# Mutating a nanobody against Geodia barretti glutaminase

Target, glutaminase from Geodia barretti: MTEPTRFEPVRSPSSPRIGVLALQGSFALHTAVLQRLGIEAVEVRRTPALDGLDGLIIPGGESSTMLKFLLEEDLFEPLRTFHQRGGALYGTCAGTILLARAVQNPAQQSLALLDIEIQRNGYGRQLESHLGATPCPELGEPDLPLVMIRAPIISATGADVHVLAKWRGQPAFVREGRVLATTFHPELTTDTRIHAYFLEVAACIR

Starting nanobody, numbered sequentially: QVQLQESGGGLVQAGGSLRLSCAASGNIDLYFLMGWYRQAPGKEREFVAAIWLLGSTNYADSVKGRFTISRDNAKNTVYLQMNSLKPEDTAVYYCASGGGKYWGQGTQVTVSS

In silico complex, binder last:
């Protein structure tokens, strides 16, 4: 698979083709954000729906349930293959858990496509939601709005993982190559910059 | 509904400059990719320039160095600054969104020698 460069011959650019994993959780919220950006997302429930996609969003929800469905529907290895062939990935909350190399508290199998360690029960057992904002120099002003709902904690990042934003000293928005992850929920805000950033990664212009 | 309105076309002598504007109605976020295309009489429509929501740009080889695309997200407006114009730049210029999903009505640019 050939990756484009910033110096590739000029052609009429086109919108990237984006899927949203639609097995469980808040996939409809991501589809709505993409619609606002002019992208008609593909709902991915089976392997053939991955054909021709440039990127895939793995939404928030219940990570153990999504993992079970990935294994039952024979999507686990096809998602790994999708990424190995150059597909871009973006996980939110539970989706970030599914992408992490190491999942703890409690331990869980994952796709292991993002070199982070993540704590599933990061803020304890109490229901905890936070509204806030944090600087993100990569995206400029204004600060990123944060909606945290029982968010996991990224406890370690590998050498090639770029931390794009933090919350209370912990990584909250990270990138490794063509993989993005947030522990918060941009799809619950009116700010679409993270999804737009993902579209640019998927289109190979970042 | 998405509507695009071009302005700023006209008649100019070779070597001159024009600035085209494209005003978009609706949520600017629907236009994460905006572009300019042109069509000369008897020719196929061709790509000129594009700009992404976060500022990345692409240009056709024939205009690189002479044309500059920019956007003002606060005004929902995309611009095409055209310098060092040549008679072969004569065309109807169209603003487009979403890689060609929505199109404006076009504005005529005529470059006299």
């Amino acid at each position: 698979m050939t990756e484009p460069t910033r110096f590739e011959p000029v052609r009429s650019p086109s919108s990237p083709r984006i899927g949203v994993l639609a097995l469980q959780g808040s996939f409809a919220l991501h589809t709505a954000v993409l619609q606002r950006l002019g992208i008609e997302a593909v709902e991915v429930r089976r392997t053939p729906a991955l054909d021709g996609l440039d990127g895939l969003i793995i939404p928030g929800g219940e990570s153990s349930t999504m993992l079970k469905f990935l294994l039952e529907e024979d999507l686990f290895e096809p998602l790994r293959t999708f990424h190995q062939r150059g597909g871009a990935l973006y996980g939110t909350c539970a989706g970030t858990i599914l992408l992490a190399r190491a999942v703890q508290n409690p331990a869980q199998q994952s796709l292991a496509l993002l070199d982070i360690e993540i704590q599933r029960n990061g803020y304890g057992r109490q229901l905890e939601s936070h509204l806030g904002a944090t600087p993100c120099p990569e995206l400029g002003e204004p600060d990123l709005p944060l909606v945290m709902i029982r968010a996991p904690i990224i406890s370690a990042t590998g050498a090639d993982v770029h931390v794009l934003a933090k919350w209370r000293g912990q990584p909250a928005f990270v990138r490794e190559g063509r993989v993005l992850a947030t522990t918060f929920h941009p799809e619950l805000t009116t700010d679409t910059r993270i999804h737009a950033y993902f579209l640019e990664v998927a289109a190979c212009i970042r | 509904q998405v509507q695009l309105q071009e302005s700023g076309g006209g008649l100019v002598q070779a070597g001159g400059s024009l600035r085209l504007s494209c005003a978009a109605s609706g949520n600017i976020d629907l236009y994460f990719l905006m572009g300019w295309y042109r069509q000369a009489p008897g020719k196929e429509r061709e790509f000129v320039a594009a700009i992404w929501l976060l500022g990345s740009t692409n240009y056709a080889d024939s205009v690189k160095g002479r044309f500059t695309i920019s956007r003002d997200n606060a005004k929902n407006t995309v611009y095409l600054q055209m310098n060092s114009l040549k008679p072969e730049d004569t065309a109807v210029y169209y603003c487009a969104s979403g890689g060609g999903k929505y199109w404006g009505q076009g504005t005529q640019v005529t470059v006299s020698s």

All structures and binding effects here are model predictions, and experiments might show otherwise.

## Step 1: F32H and L33S

F32H and L33S in CDR1 were predicted to boost binding greatly. Phe32 had lain against target Ser15, Pro16, Leu37, Ile39 and Leu199. His32 kept the last three, added Gly38 and made a backbone-to-backbone hydrogen bond with Leu37. Ser33 replaced leucine's packing against target Pro13 and Ser14 with a hydrogen bond to the Ser14 backbone.

The nanobody shifted, and its Asp29 lost target Thr192. A small hydroxyl plausibly suited the loop backbone, though neither mutation was tested alone. Both were carried forward.

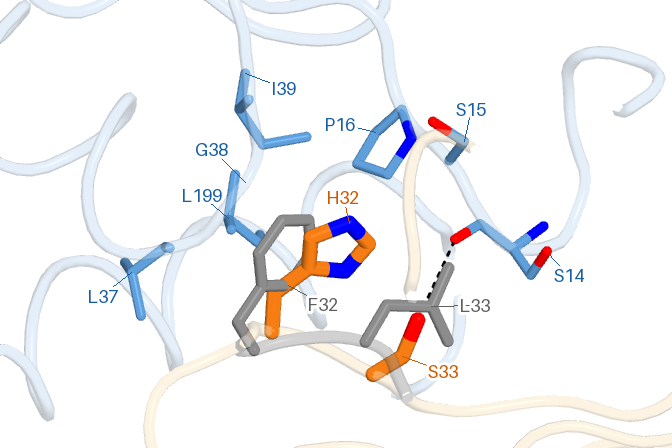
F32H and L33S near target Ser14, Leu37 and Leu199, with old side chains gray, new ones orange and target residues blue. Throughout, dashed lines are the polar contacts of just the one model drawn; the description keeps to bonds found in a majority of the models.

## Step 2: W52F and G99N

With W52F and G99N, predicted binding was much weaker, and the parent stayed. In CDR2, Trp52 had spanned target Ser14, Pro16, Leu199, Glu200, Ala203 and Ile205, while Gly99 in CDR3 grazed target Ser15 and Gly38. The variant could not be placed reliably, leaving the cause open.

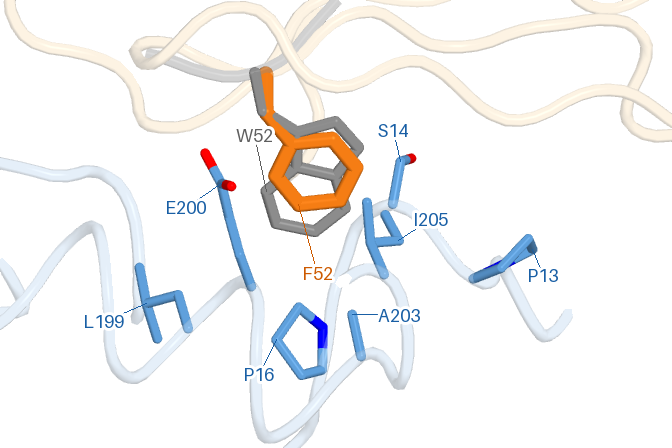
W52F near target Ser14, Glu200 and Ala203.

## Step 3: Y31F and G99N

Y31F with G99N was expected to reduce affinity sharply and was dropped. The nanobody's Tyr31, which lost its hydroxyl, had only brushed target Leu37 and Gly38. Such light contact did not explain the loss, and no dependable pose emerged.

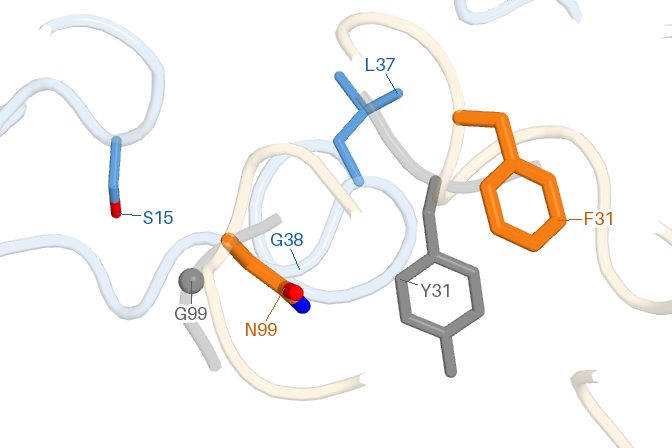
Y31F and G99N beside target Ser15, Leu37 and Gly38.

## Step 4: Y31F and G99T

The modelled interface deteriorated badly with Y31F and G99T, so the parent remained. The nanobody docked differently: both positions left the area around target Gly38, with Thr99 resting against target Tyr197 and Glu200, and Phe31 skimming Glu200. These new contacts apparently could not replace the earlier arrangement.

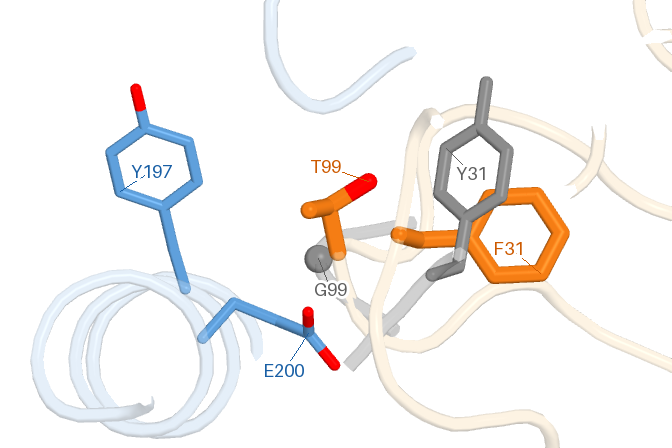
Y31F and G99T near target Tyr197 and Glu200, with the parent laid onto the new pose.

## Step 5: Y31F and G98H

Predicted affinity was far lower with Y31F and G98H, and neither was kept. Gly98 in CDR3 had scarcely reached target Gly38, and the variant's position was uncertain. Y31F was now common to three losses, but never without a CDR3 glycine substitution, so blame could not be assigned.

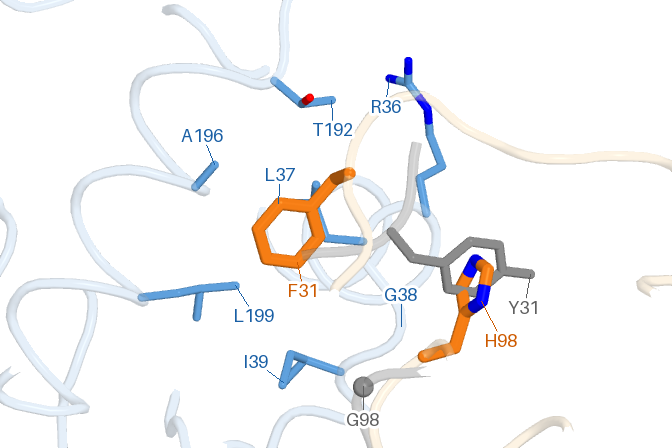
Y31F and G98H on the parent's pose, near target Leu37 and Gly38.

## Step 6: L54V and G100A

L54V and G100A were predicted to diminish binding severely and were discarded. Leu54 in CDR2 had covered target Arg193, Ala196, Tyr197, Glu200 and Arg206, whereas the nanobody's Gly100 had no lasting contact. Shorter, branched valine may have covered that largely helical surface poorly, though no trustworthy pose confirmed this.

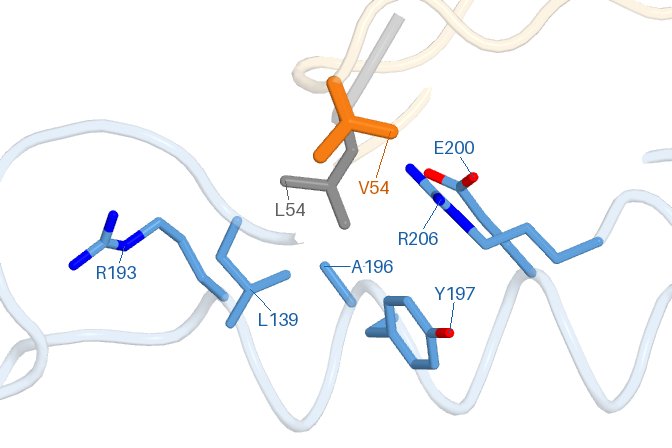
L54V on the parent's pose, near target Arg193, Tyr197 and Glu200.

## Step 7: S56Q and G99S

S56Q and G99S gave much weaker predicted binding, leaving the parent in place. Ser56 in CDR2 had hydrogen-bonded to target Glu200, at a spacing that longer glutamine might not match. Without a settled pose, an effect of the nanobody's Ser99 was also possible.

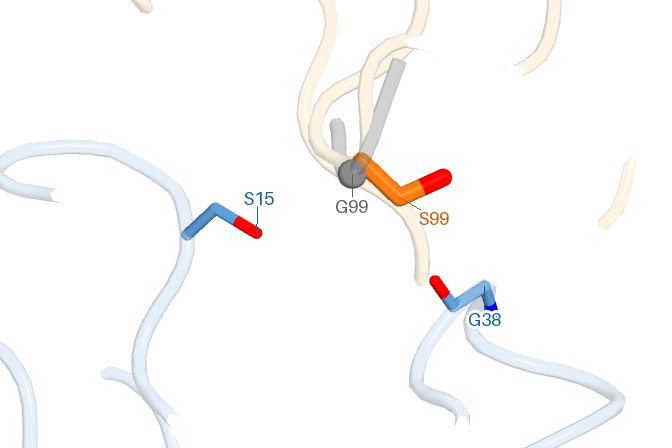
G99S on the parent's pose, beside target Ser15 and Gly38.

## Step 8: H32F, L54F, N58K and G99N

The modelled interface improved with H32F, L54F, N58K and G99N, and this variant became the parent. Restored Phe32 gave up the backbone bond to target Leu37 and packed against Pro16, Ile39 and Leu199. Phe54 kept leucine's contacts along the target helix and exchanged Arg206 for Leu139, a hydrophobic partner suited to its ring.

Position 58 traded packing against target Ile205 for hydrogen bonds from lysine to the Pro13 and Ala203 backbones, bridging two target segments. Asn99 bonded to the target's Gly38 backbone, despite having appeared in two earlier losses.

As the pose shifted, the nanobody's Asp29 regained target Thr192, while Trp52 lost target Leu199 and Ile205. No single mutation could be credited.

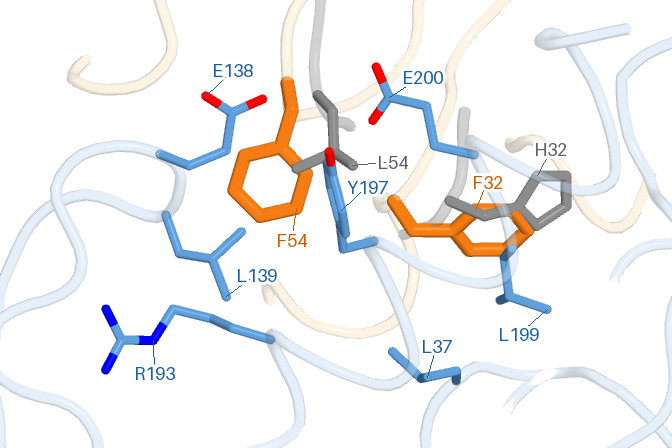
L54F and H32F near target Leu37, Leu139 and Tyr197, with the previous parent laid onto the new pose.

## Step 9: F32V and W52F

Predicted affinity was lower with F32V and W52F, so the parent stood. Val32 kept target Leu199 but exchanged Pro16 and Ile39 for Leu37 and Ala196. Phe52 retained all of tryptophan's target partners: Ser14, Glu200, Ala203 and Cys204. The nanobody's Ser33 regained its bond to target Ser14, but Asp29 lost target Thr192. The smaller residue at 32 seemed the likelier cause.

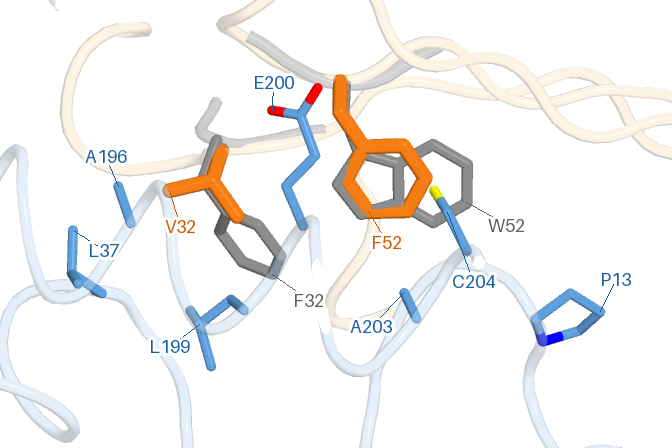
F32V and W52F near target Leu37, Leu199 and Ala203.

## Step 10: F54Y and G55E

F54Y and G55E were expected to reduce affinity greatly and were not retained. Both CDR2 positions had bonded to target Glu200 through their backbones. No reliable pose resulted, but Glu55 may have repelled that carboxylate, or the tyrosine hydroxyl may have fitted poorly near target Leu139.

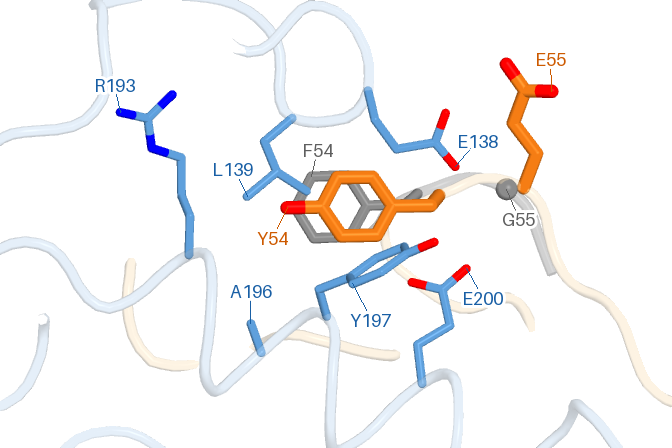
F54Y and G55E on the parent's pose, near target Leu139 and Glu200.

## Step 11: D29Q and W52V

With D29Q and W52V, predicted binding was far weaker, and both were dropped. Asp29 had touched target Leu37 and bonded to Thr192, while Trp52 had lain between target Ser14 and Ala203. Valine was perhaps too small to replace a ring there, although the variant's placement was unresolved.

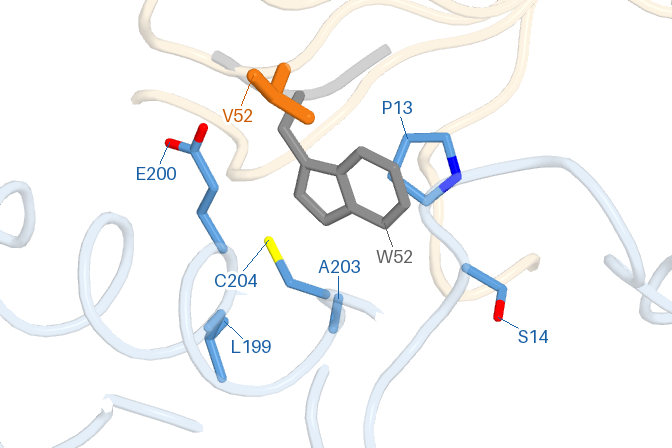
W52V near target Ser14, Ala203 and Cys204.

## Step 12: F54I and S56M

F54I and S56M were predicted to diminish binding steeply, and the parent stayed. They removed the ring that had reached target Leu139 and the hydroxyl that had bonded to target Glu200. Either loss could have mattered, and there was no credible pose to distinguish them.

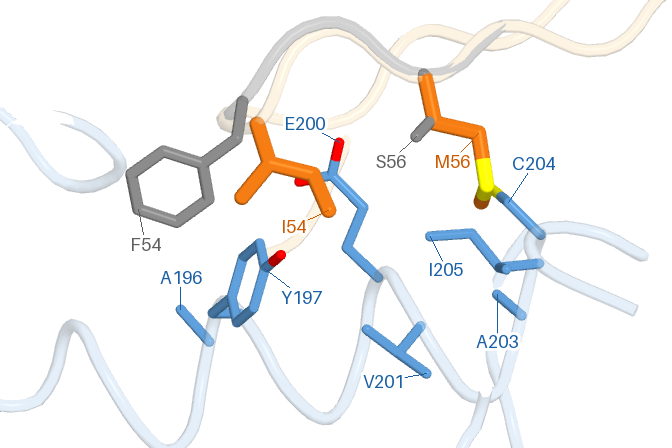
F54I and S56M on the parent's pose, near target Tyr197, Glu200 and Cys204.

## Step 13: G55N and S56E

G55N and S56E gave far lower predicted affinity and were set aside. The nanobody's Gly55 and Ser56 had held target Glu200 with backbone and hydroxyl hydrogen bonds. Charge repulsion or lost glycine flexibility could have disrupted this, but the new geometry was uncertain.

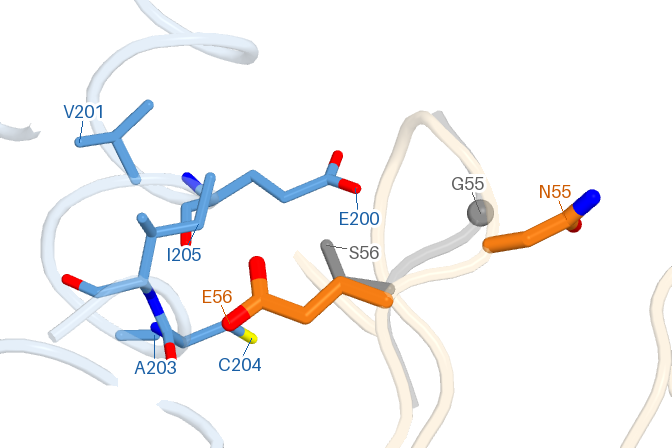
G55N and S56E on the parent's pose, beside target Glu200 and Cys204.

## Step 14: Y31L and W52F

Y31L and W52F were expected to enhance affinity, and both entered the parent. Position 31 had no persistent target contact before or after, and Phe52 kept tryptophan's partners. Elsewhere, the nanobody's Phe32 gained target Leu37, Ser33 bonded to the target's Ser14 backbone, and Ala50 packed against that serine, while Trp103 lost target Val10.

The smaller ring may have let the target loop settle closer, since the Ser33 bond also returned in step 9. Neither mutation was isolated, however.

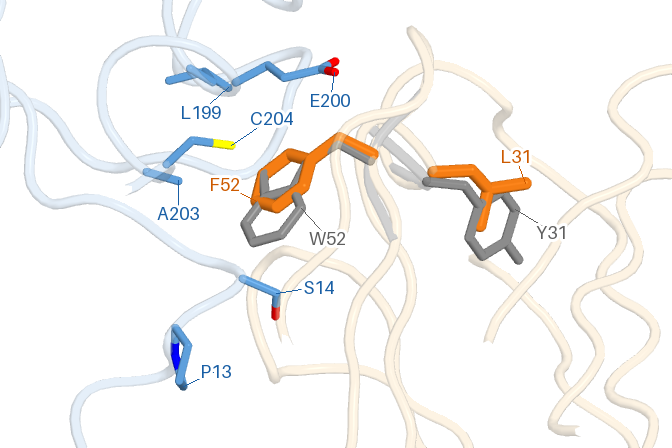
Y31L and W52F, with target Ser14, Glu200 and Ala203.

## Step 15: F54M, K58M, N99S and G100H

Predicted binding was much weaker with F54M, K58M, N99S and G100H, and none was kept. Met54 lacked the ring, Met58 could not reproduce lysine's bonds to target Pro13 and Ala203, and Ser99 may have fallen short of target Gly38. Gly100 had had no stable partner. With no convincing pose, these explanations remained tentative.

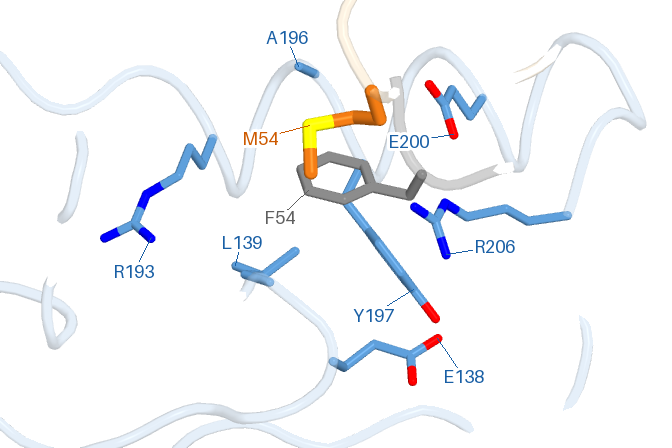
F54M near target Leu139, Arg193 and Tyr197.

## Step 16: L53F and F54W

L53F and F54W were predicted to diminish binding greatly, leaving the parent unchanged. Leu53 had only skimmed target Glu200, whereas Phe54 had already fitted against the target helix. Larger rings may have crowded CDR2, though the variant had no well-defined position.

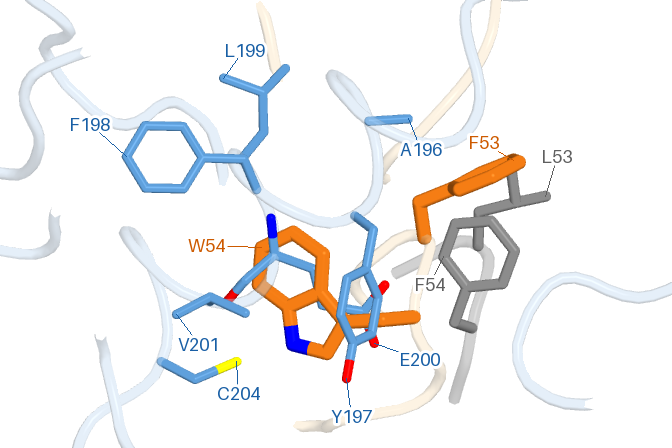
L53F and F54W on the parent's pose, near target Ala196, Tyr197 and Glu200.

## Step 17: L30I, G98D, N99L and G100S

Predicted affinity was much lower with L30I, G98D, N99L and G100S, which were discarded. The nanobody's Leu30 and Gly100 had made little or no contact, but Gly98 had bonded through its backbone to target Ser15, and Asn99 to target Gly38. Leucine's side chain could not make the latter bond, a possible cause that no reliable pose confirmed.

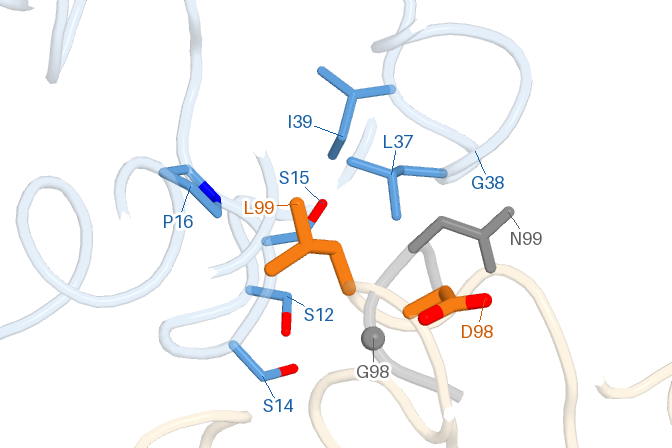
G98D and N99L on the parent's pose, near target Ser15 and Gly38.

## The final design and what the predictions favored

The best design came from step 14. It carried Y31L, L33S, W52F, L54F, N58K and G99N, with a confidently modelled interface and far stronger predicted binding than the start.

Final nanobody: QVQLQESGGGLVQAGGSLRLSCAASGNIDLLFSMGWYRQAPGKEREFVAAIFLFGSTKYADSVKGRFTISRDNAKNTVYLQMNSLKPEDTAVYYCASGNGKYWGQGTQVTVSS

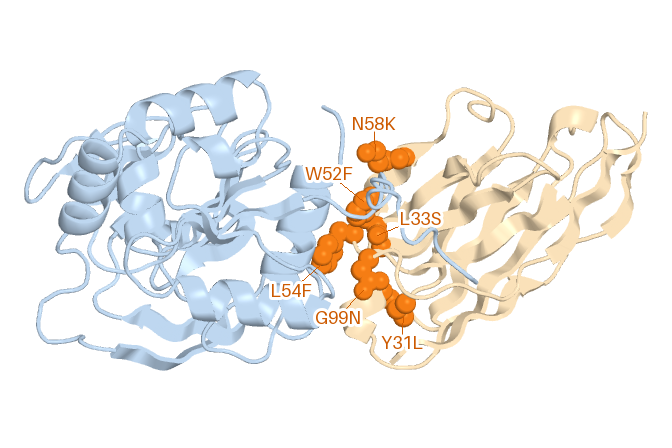
The final complex, with the target pale blue, the nanobody pale orange and side chains differing from the start as orange spheres.

The predictions favored phenylalanine at three nanobody positions: 32 against target Leu37, Ile39 and Leu199; 52 between target Ser14 and Ala203; and 54 against target Leu139 and the helix from Arg193 to Glu200. Target Glu200 was the polar anchor, held by the backbone of nanobody residues 54 to 56 and the Ser56 hydroxyl.

Around this core, they favored side chains that could bond to the target's backbone: Ser33, Lys58 and Asn99. The nanobody's Asp29 added a salt bridge to target Arg36, and framework Tyr37 and Phe47 engaged the target loop from Ser12 to Ser14.

Judging only from combined mutations, the changes to avoid were valine at 32 or 52, replacements of Phe54 or Gly98, and acidic or longer side chains at 55 and 56.